# Side chains at a nanobody interface with an ANTAR domain-containing protein

The target is an ANTAR domain-containing protein.

Target sequence: MDDTLNGTRAGTAVHSVPARGRLLDRIGELQTEIGQLEEAIVSHAVIDQAIDVIISLGGLRPDQGFGVLREVSQHTNTKLRQVCEQIVGWVQGGELSDEVRSALGRALIAPRSS

Starting nanobody, numbered sequentially along the chain: AVQLQASGGGFVQPGGSLRLSCAASGFTNSKSGMGWFRQAPGKEREFVSYINDILRFTYYADSVKGRFTISRDNSKNTVYLQMNSLRAEDTATYYCAKARGFAGYLAEDRYDYWGQGTQVTVSS

Here is the predicted structure of the unmutated complex.
Amino acid sequence: MDDTLNGTRAGTAVHSVPARGRLLDRIGELQTEIGQLEEAIVSHAVIDQAIDVIISLGGLRPDQGFGVLREVSQHTNTKLRQVCEQIVGWVQGGELSDEVRSALGRALIAPRSS
Amino acid sequence: AVQLQASGGGFVQPGGSLRLSCAASGFTNSKSGMGWFRQAPGKEREFVSYINDILRFTYYADSVKGRFTISRDNSKNTVYLQMNSLRAEDTATYYCAKARGFAGYLAEDRYDYWGQGTQVTVSS
């Protein structure tokens, strides 16, 4: 009886079936991670654009601009990205929803300093 | 040149009403808002009300909320302050002002142009 591992049979069986299945699962996981990272990059860009709109309109510092957007998101129960998309679209000729418009007006009363 | 003309002040009994007007000329930028402030003798000027047509937003100091209503007639480029249920504490010179931007409109330093003001006296 060979006490050393049967590298050919054991290695072949592991690599031929479960190793191939694990590689395909790993590829799928990496593809999912790539998609999530790409979505995060797009979300950060639109948030940065909305901050620029708010600080330009209000004469604010960047940290105040983000605070305004977060406050609008919280009061409208709307995801921050969606608020920012409305803001960017609004300056390009679109419209704000009534909920976002009202919350924005209130958030601009006395923007907090950081 | 930007000019603001506040008018409509006068003498009124407690519980009475007045409507102030602020006629504006020399600008067409409708993205900024308009504010009303007031100053009683010996006191600092204080915020009363604000309107922004772009945001369709109005705001009031707590001391006047429910009694005062700010409105705008864009065809006349005029802002109004309807003052109801007037009290002795409302006695002041009322000023209208044009805001520089969309934020911080409680603070006087956010307003670039000021009207002369109109006296409101609520006598008991």

All structures and binding effects described here are computed predictions, not measurements.

## Contacts from CDR2 and CDR3

Say we engineer R56N and Y105F into the binder. Gain, loss, or no real change in binding?

Prediction: Loss. In the starting design, binder Arg56 forms a salt bridge with target Asp98 and lies against the like-charged Arg101, while binder Tyr105 touches target Ile109. The variant gives up a charge and a hydroxyl and cannot be placed reliably on the target. Neither change can be blamed alone.

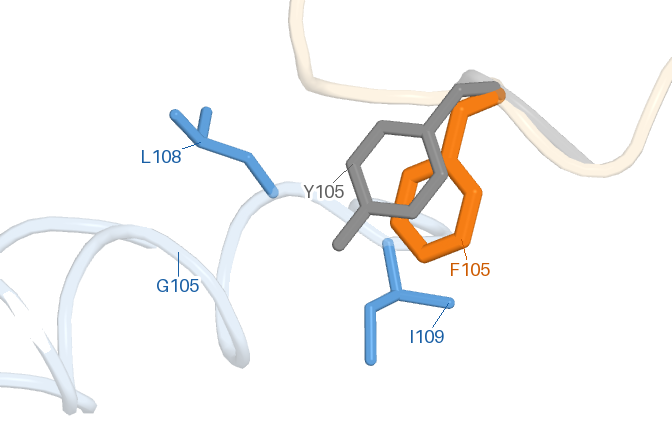
Y105F is overlaid on the earlier pose, with the old side chain gray, the new one orange, and target Gly105, Leu108 and Ile109 blue. Each close-up shows one of several predicted models, with close polar atoms joined by dashes; the text counts only contacts that most of the models share.

Suppose G104F and R110L are present. Does the nanobody become a poorer binder?

Prediction: Yes, a poorer one. Binder Gly104 makes a backbone hydrogen bond with target Leu108, and binder Arg110 bonds to the backbone of target Gly58. Leucine's side chain cannot donate that bond, and phenylalanine may crowd the loop, but the variant's placement is too uncertain to tell.

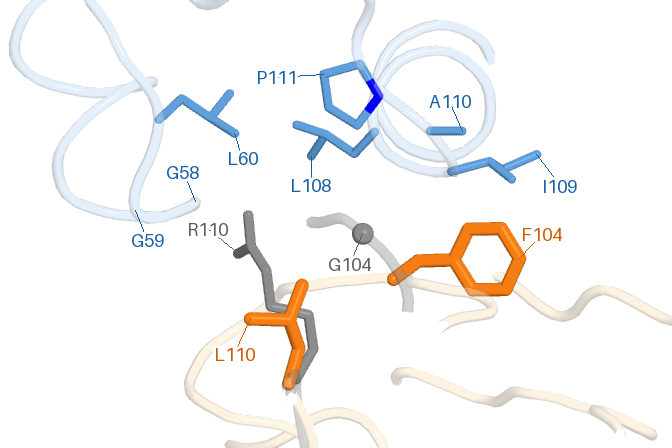
G104F and R110L are overlaid on the earlier pose near target Gly58, Leu60 and Leu108.

## CDR2 against the target's helical surface

Briefly: F57Q and binding?

Prediction: Greatly impairs it. Binder Phe57 lies across target Gly105, Arg106 and Ile109. A helical glycine leaves a shallow space that a flat ring can cover, which flexible, polar glutamine probably does poorly. No dependable model of the complex emerges.

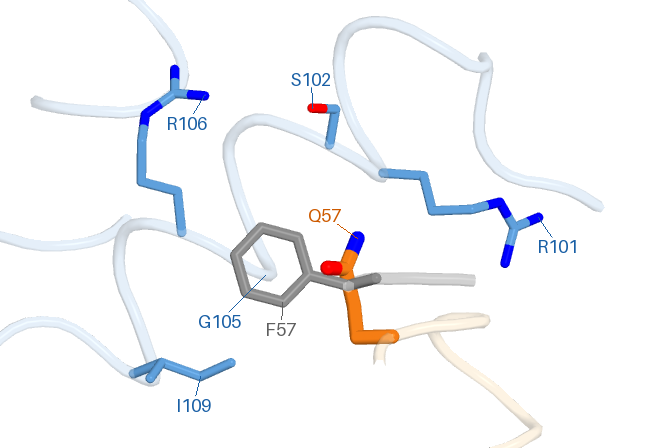
F57Q is shown with target Gly105, Arg106 and Ile109.

Does the L55E variant outperform the running best at binding?

Prediction: No, it underperforms badly. Binder Leu55 nestles among target Trp90, Arg101 and Leu104. Glutamate's contacts are unresolved, but burying a carboxylate on this largely hydrophobic patch is likely costly, even with an arginine nearby.

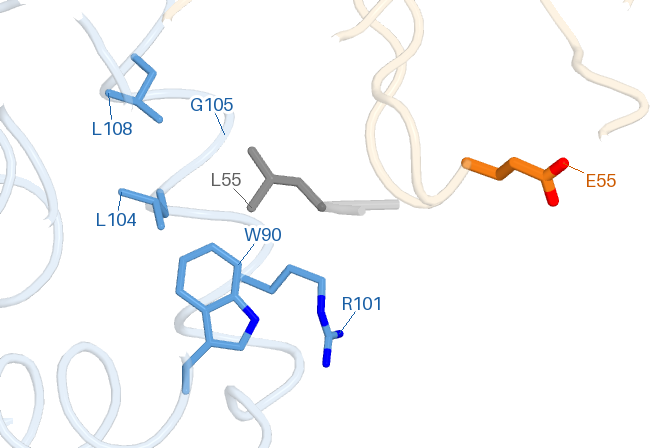
L55E is overlaid on the earlier pose beside target Trp90, Arg101 and Leu104.

I need a binder at least as good as the running best. Does F57R clear that bar?

Prediction: No, it falls far short. The ring covering target Gly105, Arg106 and Ile109 is gone, and the binder has no clear position. Arginine may both fit less snugly and be repelled by target Arg101 and Arg106.

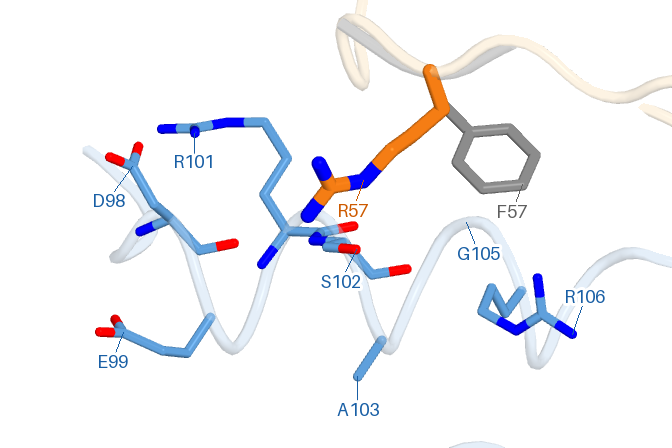
F57R is overlaid on the earlier pose near target Arg101, Gly105 and Arg106.

Say we introduce F57E and Y105W together. Gain, loss, or no real change?

Prediction: Loss. Both original binder rings touch target Ile109; one becomes an acid and the other grows. Losing Phe57 is a plausible cause, given the single changes there, but the complex is uncertain and tryptophan's effect is not isolated.

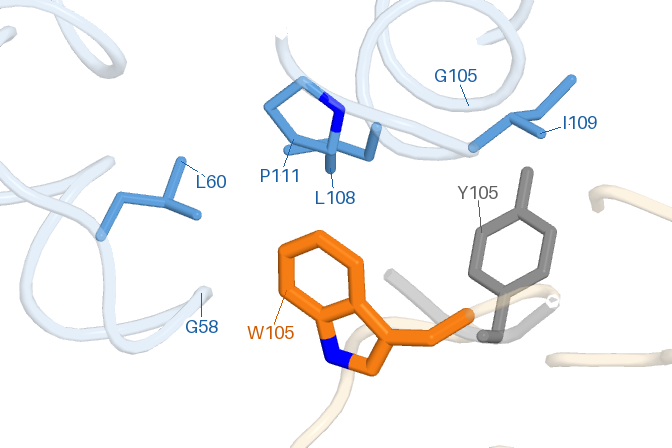
Y105W is overlaid on the earlier pose near target Leu108, Ile109 and Pro111.

## Binder rings near target Leu57 and Ile109

Suppose F102L is present. Does binding become poorer?

Prediction: No, it becomes better, and this variant is the new running best. Like phenylalanine, binder Leu102 rests on target Leu57 and shares a backbone hydrogen bond with it. The contact with target Leu108 disappears, as does that between binder Phe57 and target Ile109. Leucine may fit more comfortably, but the contacts alone do not explain the gain.

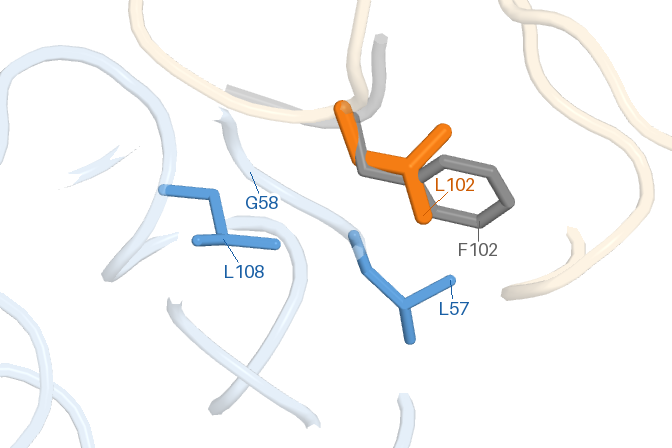
F102L is shown with target Leu57, Gly58 and Leu108.

Briefly: Y59A and binding?

Prediction: Severely impairs it. Binder Tyr59 leans on target Ile109, and alanine's methyl group is probably too short to reach it. The variant yields no trustworthy arrangement in which to check this.

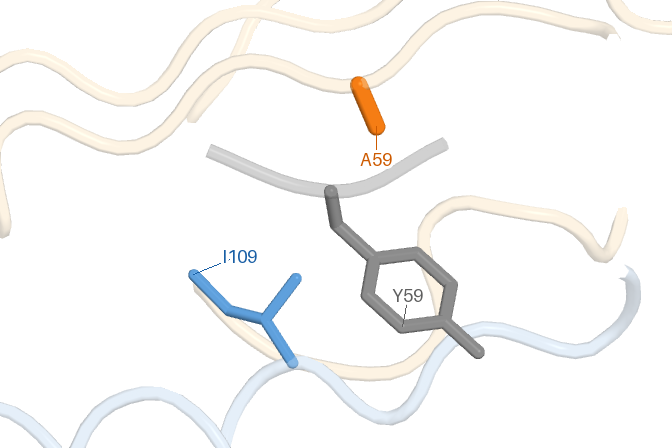
Y59A is shown with target Ile109.

Does the F57H variant outperform the running best?

Prediction: No, it does far worse. Binder Phe57 still covers target Gly105 and Arg106 in the running best, whereas histidine's placement is doubtful. Histidine is aromatic but smaller and more polar, suggesting that flatness alone is not enough here.

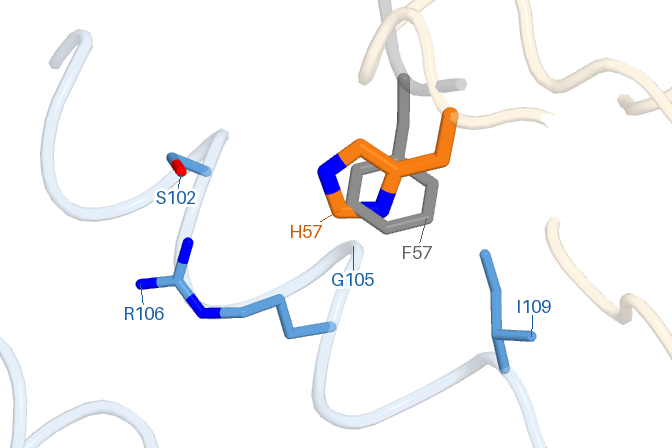
F57H is shown with target Ser102, Gly105, Arg106 and Ile109.

## CDR3 between target Gly58 and Ile109

I need to match the running best or beat it. Does A103Q clear that bar?

Prediction: No, it falls short. Binder Ala103 sits among target Gly58, Leu60, Leu108 and Pro111, and glutamine keeps all but Pro111. Binder Tyr50 and Phe57 gain contact with target Ile109, but binder Tyr105 loses it. Hydrogen bonds from binder Tyr105 and Arg110 to the target backbone also vanish, suggesting that the longer side chain displaces its neighbors.

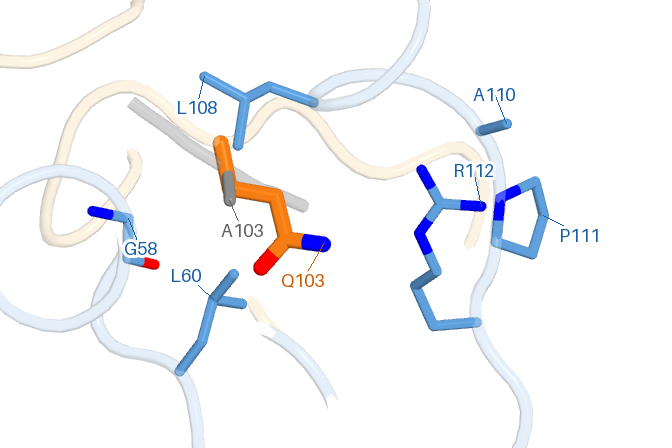
A103Q is shown with target Gly58, Leu60, Leu108 and Pro111.

Say we engineer A103M into the binder. Gain, loss, or no real change?

Prediction: A large loss. Methionine is hydrophobic, like target Leu60 and Leu108 beside the original alanine, yet the variant finds no convincing fit. The likely limit is space.

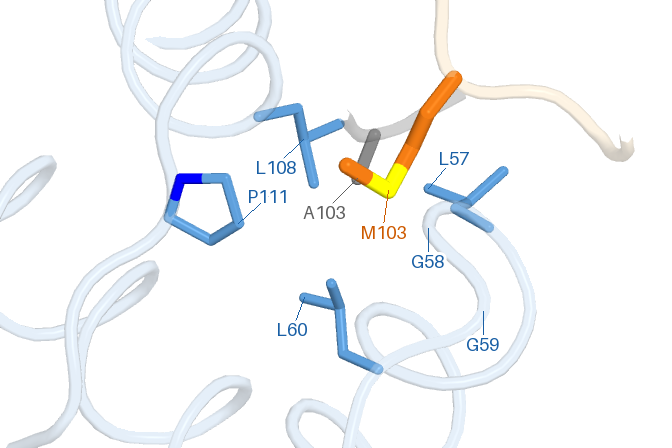
A103M is shown with target Gly58, Leu60, Leu108 and Pro111.

Suppose Y105R is present. Is the nanobody a poorer binder?

Prediction: Yes, a poorer one. Binder Tyr105 touches target Leu108 and Ile109 and hydrogen-bonds to the backbone of target Gly105. Arginine keeps that packing and bonds instead to the backbones of target Leu108 and Ile109, the latter through its own backbone. However, the binder shifts, and its Ala103 leaves target Leu108 and Pro111, which may outweigh the new bonds.

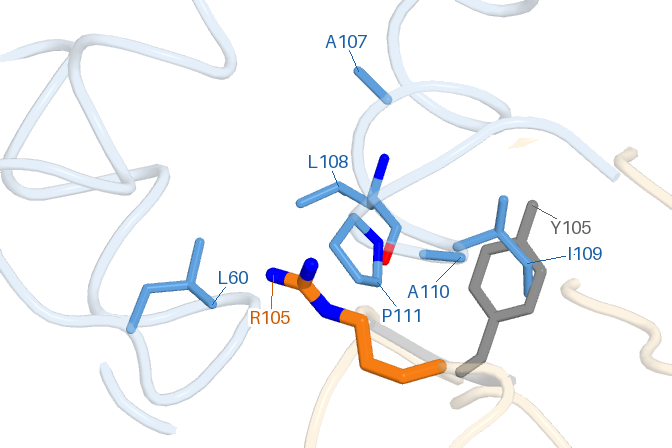
Y105R is shown near target Leu108, Ile109 and Pro111, with the old binder overlaid on the new pose.

Briefly: F57T with G104I, and binding?

Prediction: Greatly impairs it. Threonine removes the ring over target Gly105 and Arg106. Isoleucine adds a branched side chain where binder Gly104 bonds to the backbones of target Leu108 and Ile109. Either could hurt, and the new contacts cannot be assigned reliably.

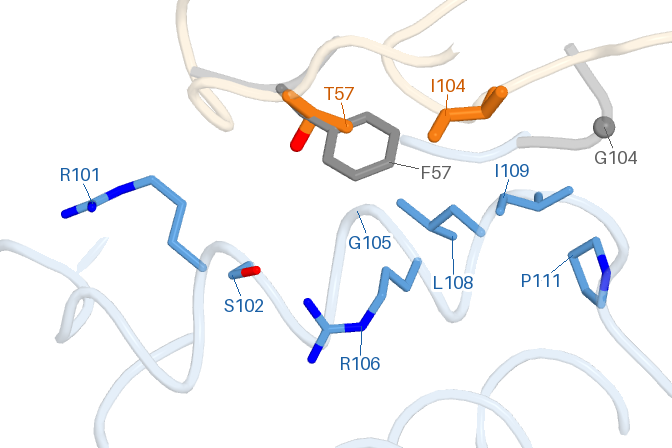
F57T and G104I are overlaid on the earlier pose near target Gly105, Arg106, Leu108 and Ile109.

Does the G101Y variant outperform the running best?

Prediction: Yes, by a wide margin, so G101Y joins F102L in the running best. Binder Gly101 only grazes target Leu57, whereas tyrosine spreads over target Leu57, Gly58 and Gly59. Covering this exposed stretch apparently more than repays a lost hydrogen bond between binder Arg110 and the backbone of target Gly59.

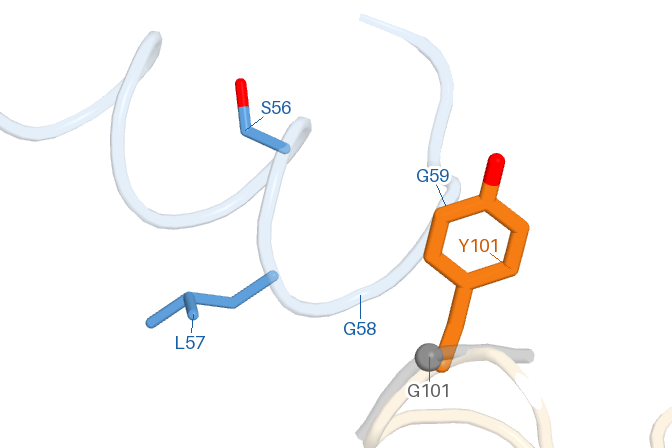
G101Y is shown with target Ser56, Leu57, Gly58 and Gly59.

I need a binder no weaker than the running best. Does A103N qualify?

Prediction: No, it falls far short. Asparagine retains alanine's contacts with target Gly58 and Leu60 but loses Leu108 and Pro111. Binder Gly104 and Arg110 also lose hydrogen bonds to the backbones of target Ile109 and Gly58, respectively. A larger, polar group seems to unsettle this tight site.

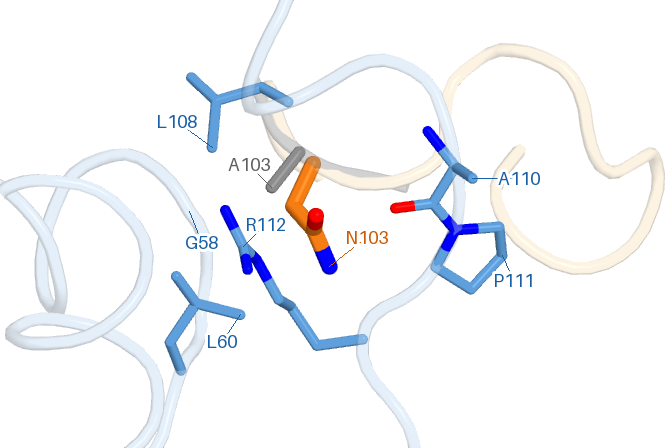
A103N is shown with target Gly58, Leu60, Leu108 and Pro111.

## The target surface from Arg101 to Arg112

Say we introduce F57E alone. Gain, loss, or no real change?

Prediction: A large loss. Binder Glu57 forms a salt bridge with target Arg101 but abandons the ring's contacts with target Gly105 and Arg106. Binder Arg56 loses its backbone hydrogen bond to target Arg101, and binder Tyr105 loses its hold on target Gly105 and Leu108. The new charge pair appears to be poor compensation.

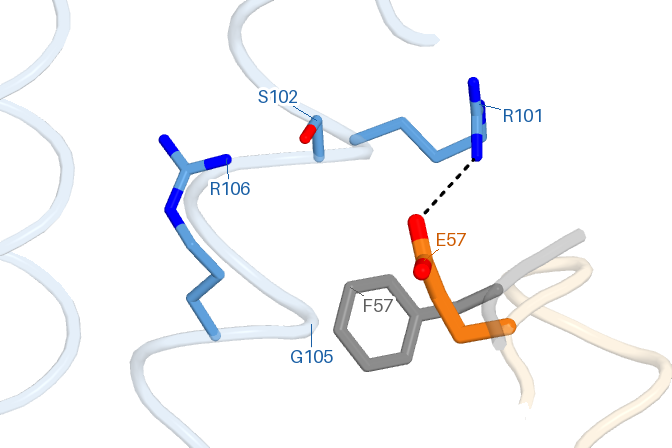
F57E is shown with target Arg101, Ser102, Gly105 and Arg106.

Suppose R56W is present. Does binding become poorer?

Prediction: No, it is about as good as before, and the running best keeps Arg56. Both residues lie against target Arg101 and hydrogen-bond to it through their backbone. Tryptophan removes a close pairing of positive charges without evident benefit, so the shared contacts may matter more than the charge.

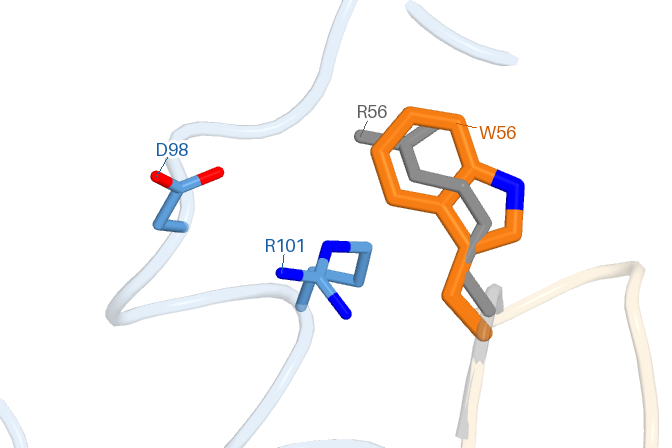
R56W is shown with target Asp98 and Arg101.

Briefly: G104Q with Y105V, and binding?

Prediction: Improves it, and both changes enter the running best. Binder Gln104 keeps the backbone bond to target Leu108, loses the one to Ile109, and reaches target Leu60 and Arg112. Binder Val105 still touches target Ile109 but gives up tyrosine's contacts with target Gly105 and Leu108. Binder Tyr50 and Phe57 now meet target Ile109, while binder Leu106 leaves it and binder Ala103 leaves target Pro111. The added reach and repacking may explain the gain, but credit belongs to the pair.

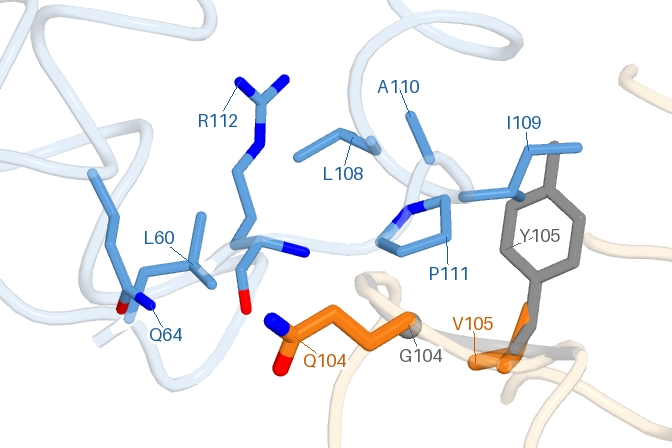
G104Q and Y105V are shown with target Leu60, Leu108, Ile109 and Arg112.

## The whole interface

The best design overall carries G101Y, F102L, G104Q and Y105V. It is predicted to bind far better than the start, and its interface is modelled with confidence.

Final sequence: AVQLQASGGGFVQPGGSLRLSCAASGFTNSKSGMGWFRQAPGKEREFVSYINDILRFTYYADSVKGRFTISRDNSKNTVYLQMNSLRAEDTATYYCAKARYLAQVLAEDRYDYWGQGTQVTVSS

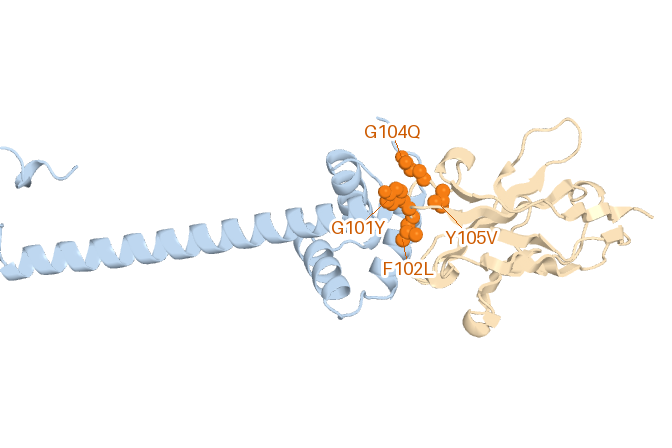
The final complex shows the target in pale blue and the binder in pale orange, with the G101Y, F102L, G104Q and Y105V side chains as orange spheres.

In CDR2, the predictions favor hydrophobic coverage of the target's helical surface: binder Leu55 against target Trp90 and Leu104, binder Phe57 over target Gly105 and Arg106, and binder Tyr59 on target Ile109. Binder position 56 accepts either arginine or tryptophan.

In CDR3, they favor tyrosine at binder position 101 to cover target Leu57 through Gly59, leucine at 102, and a small alanine at 103. Binder Gln104 and Val105 are favored together, with backbone hydrogen bonds to target Leu57 and Leu108 preserved along the loop.

The predictions argue against an acid at binder position 55, polar or charged replacements at 57, trimming 59 to alanine, enlarging 103, and arginine at 105. A new salt bridge or hydrogen bond is not expected to help when it costs the packing around it.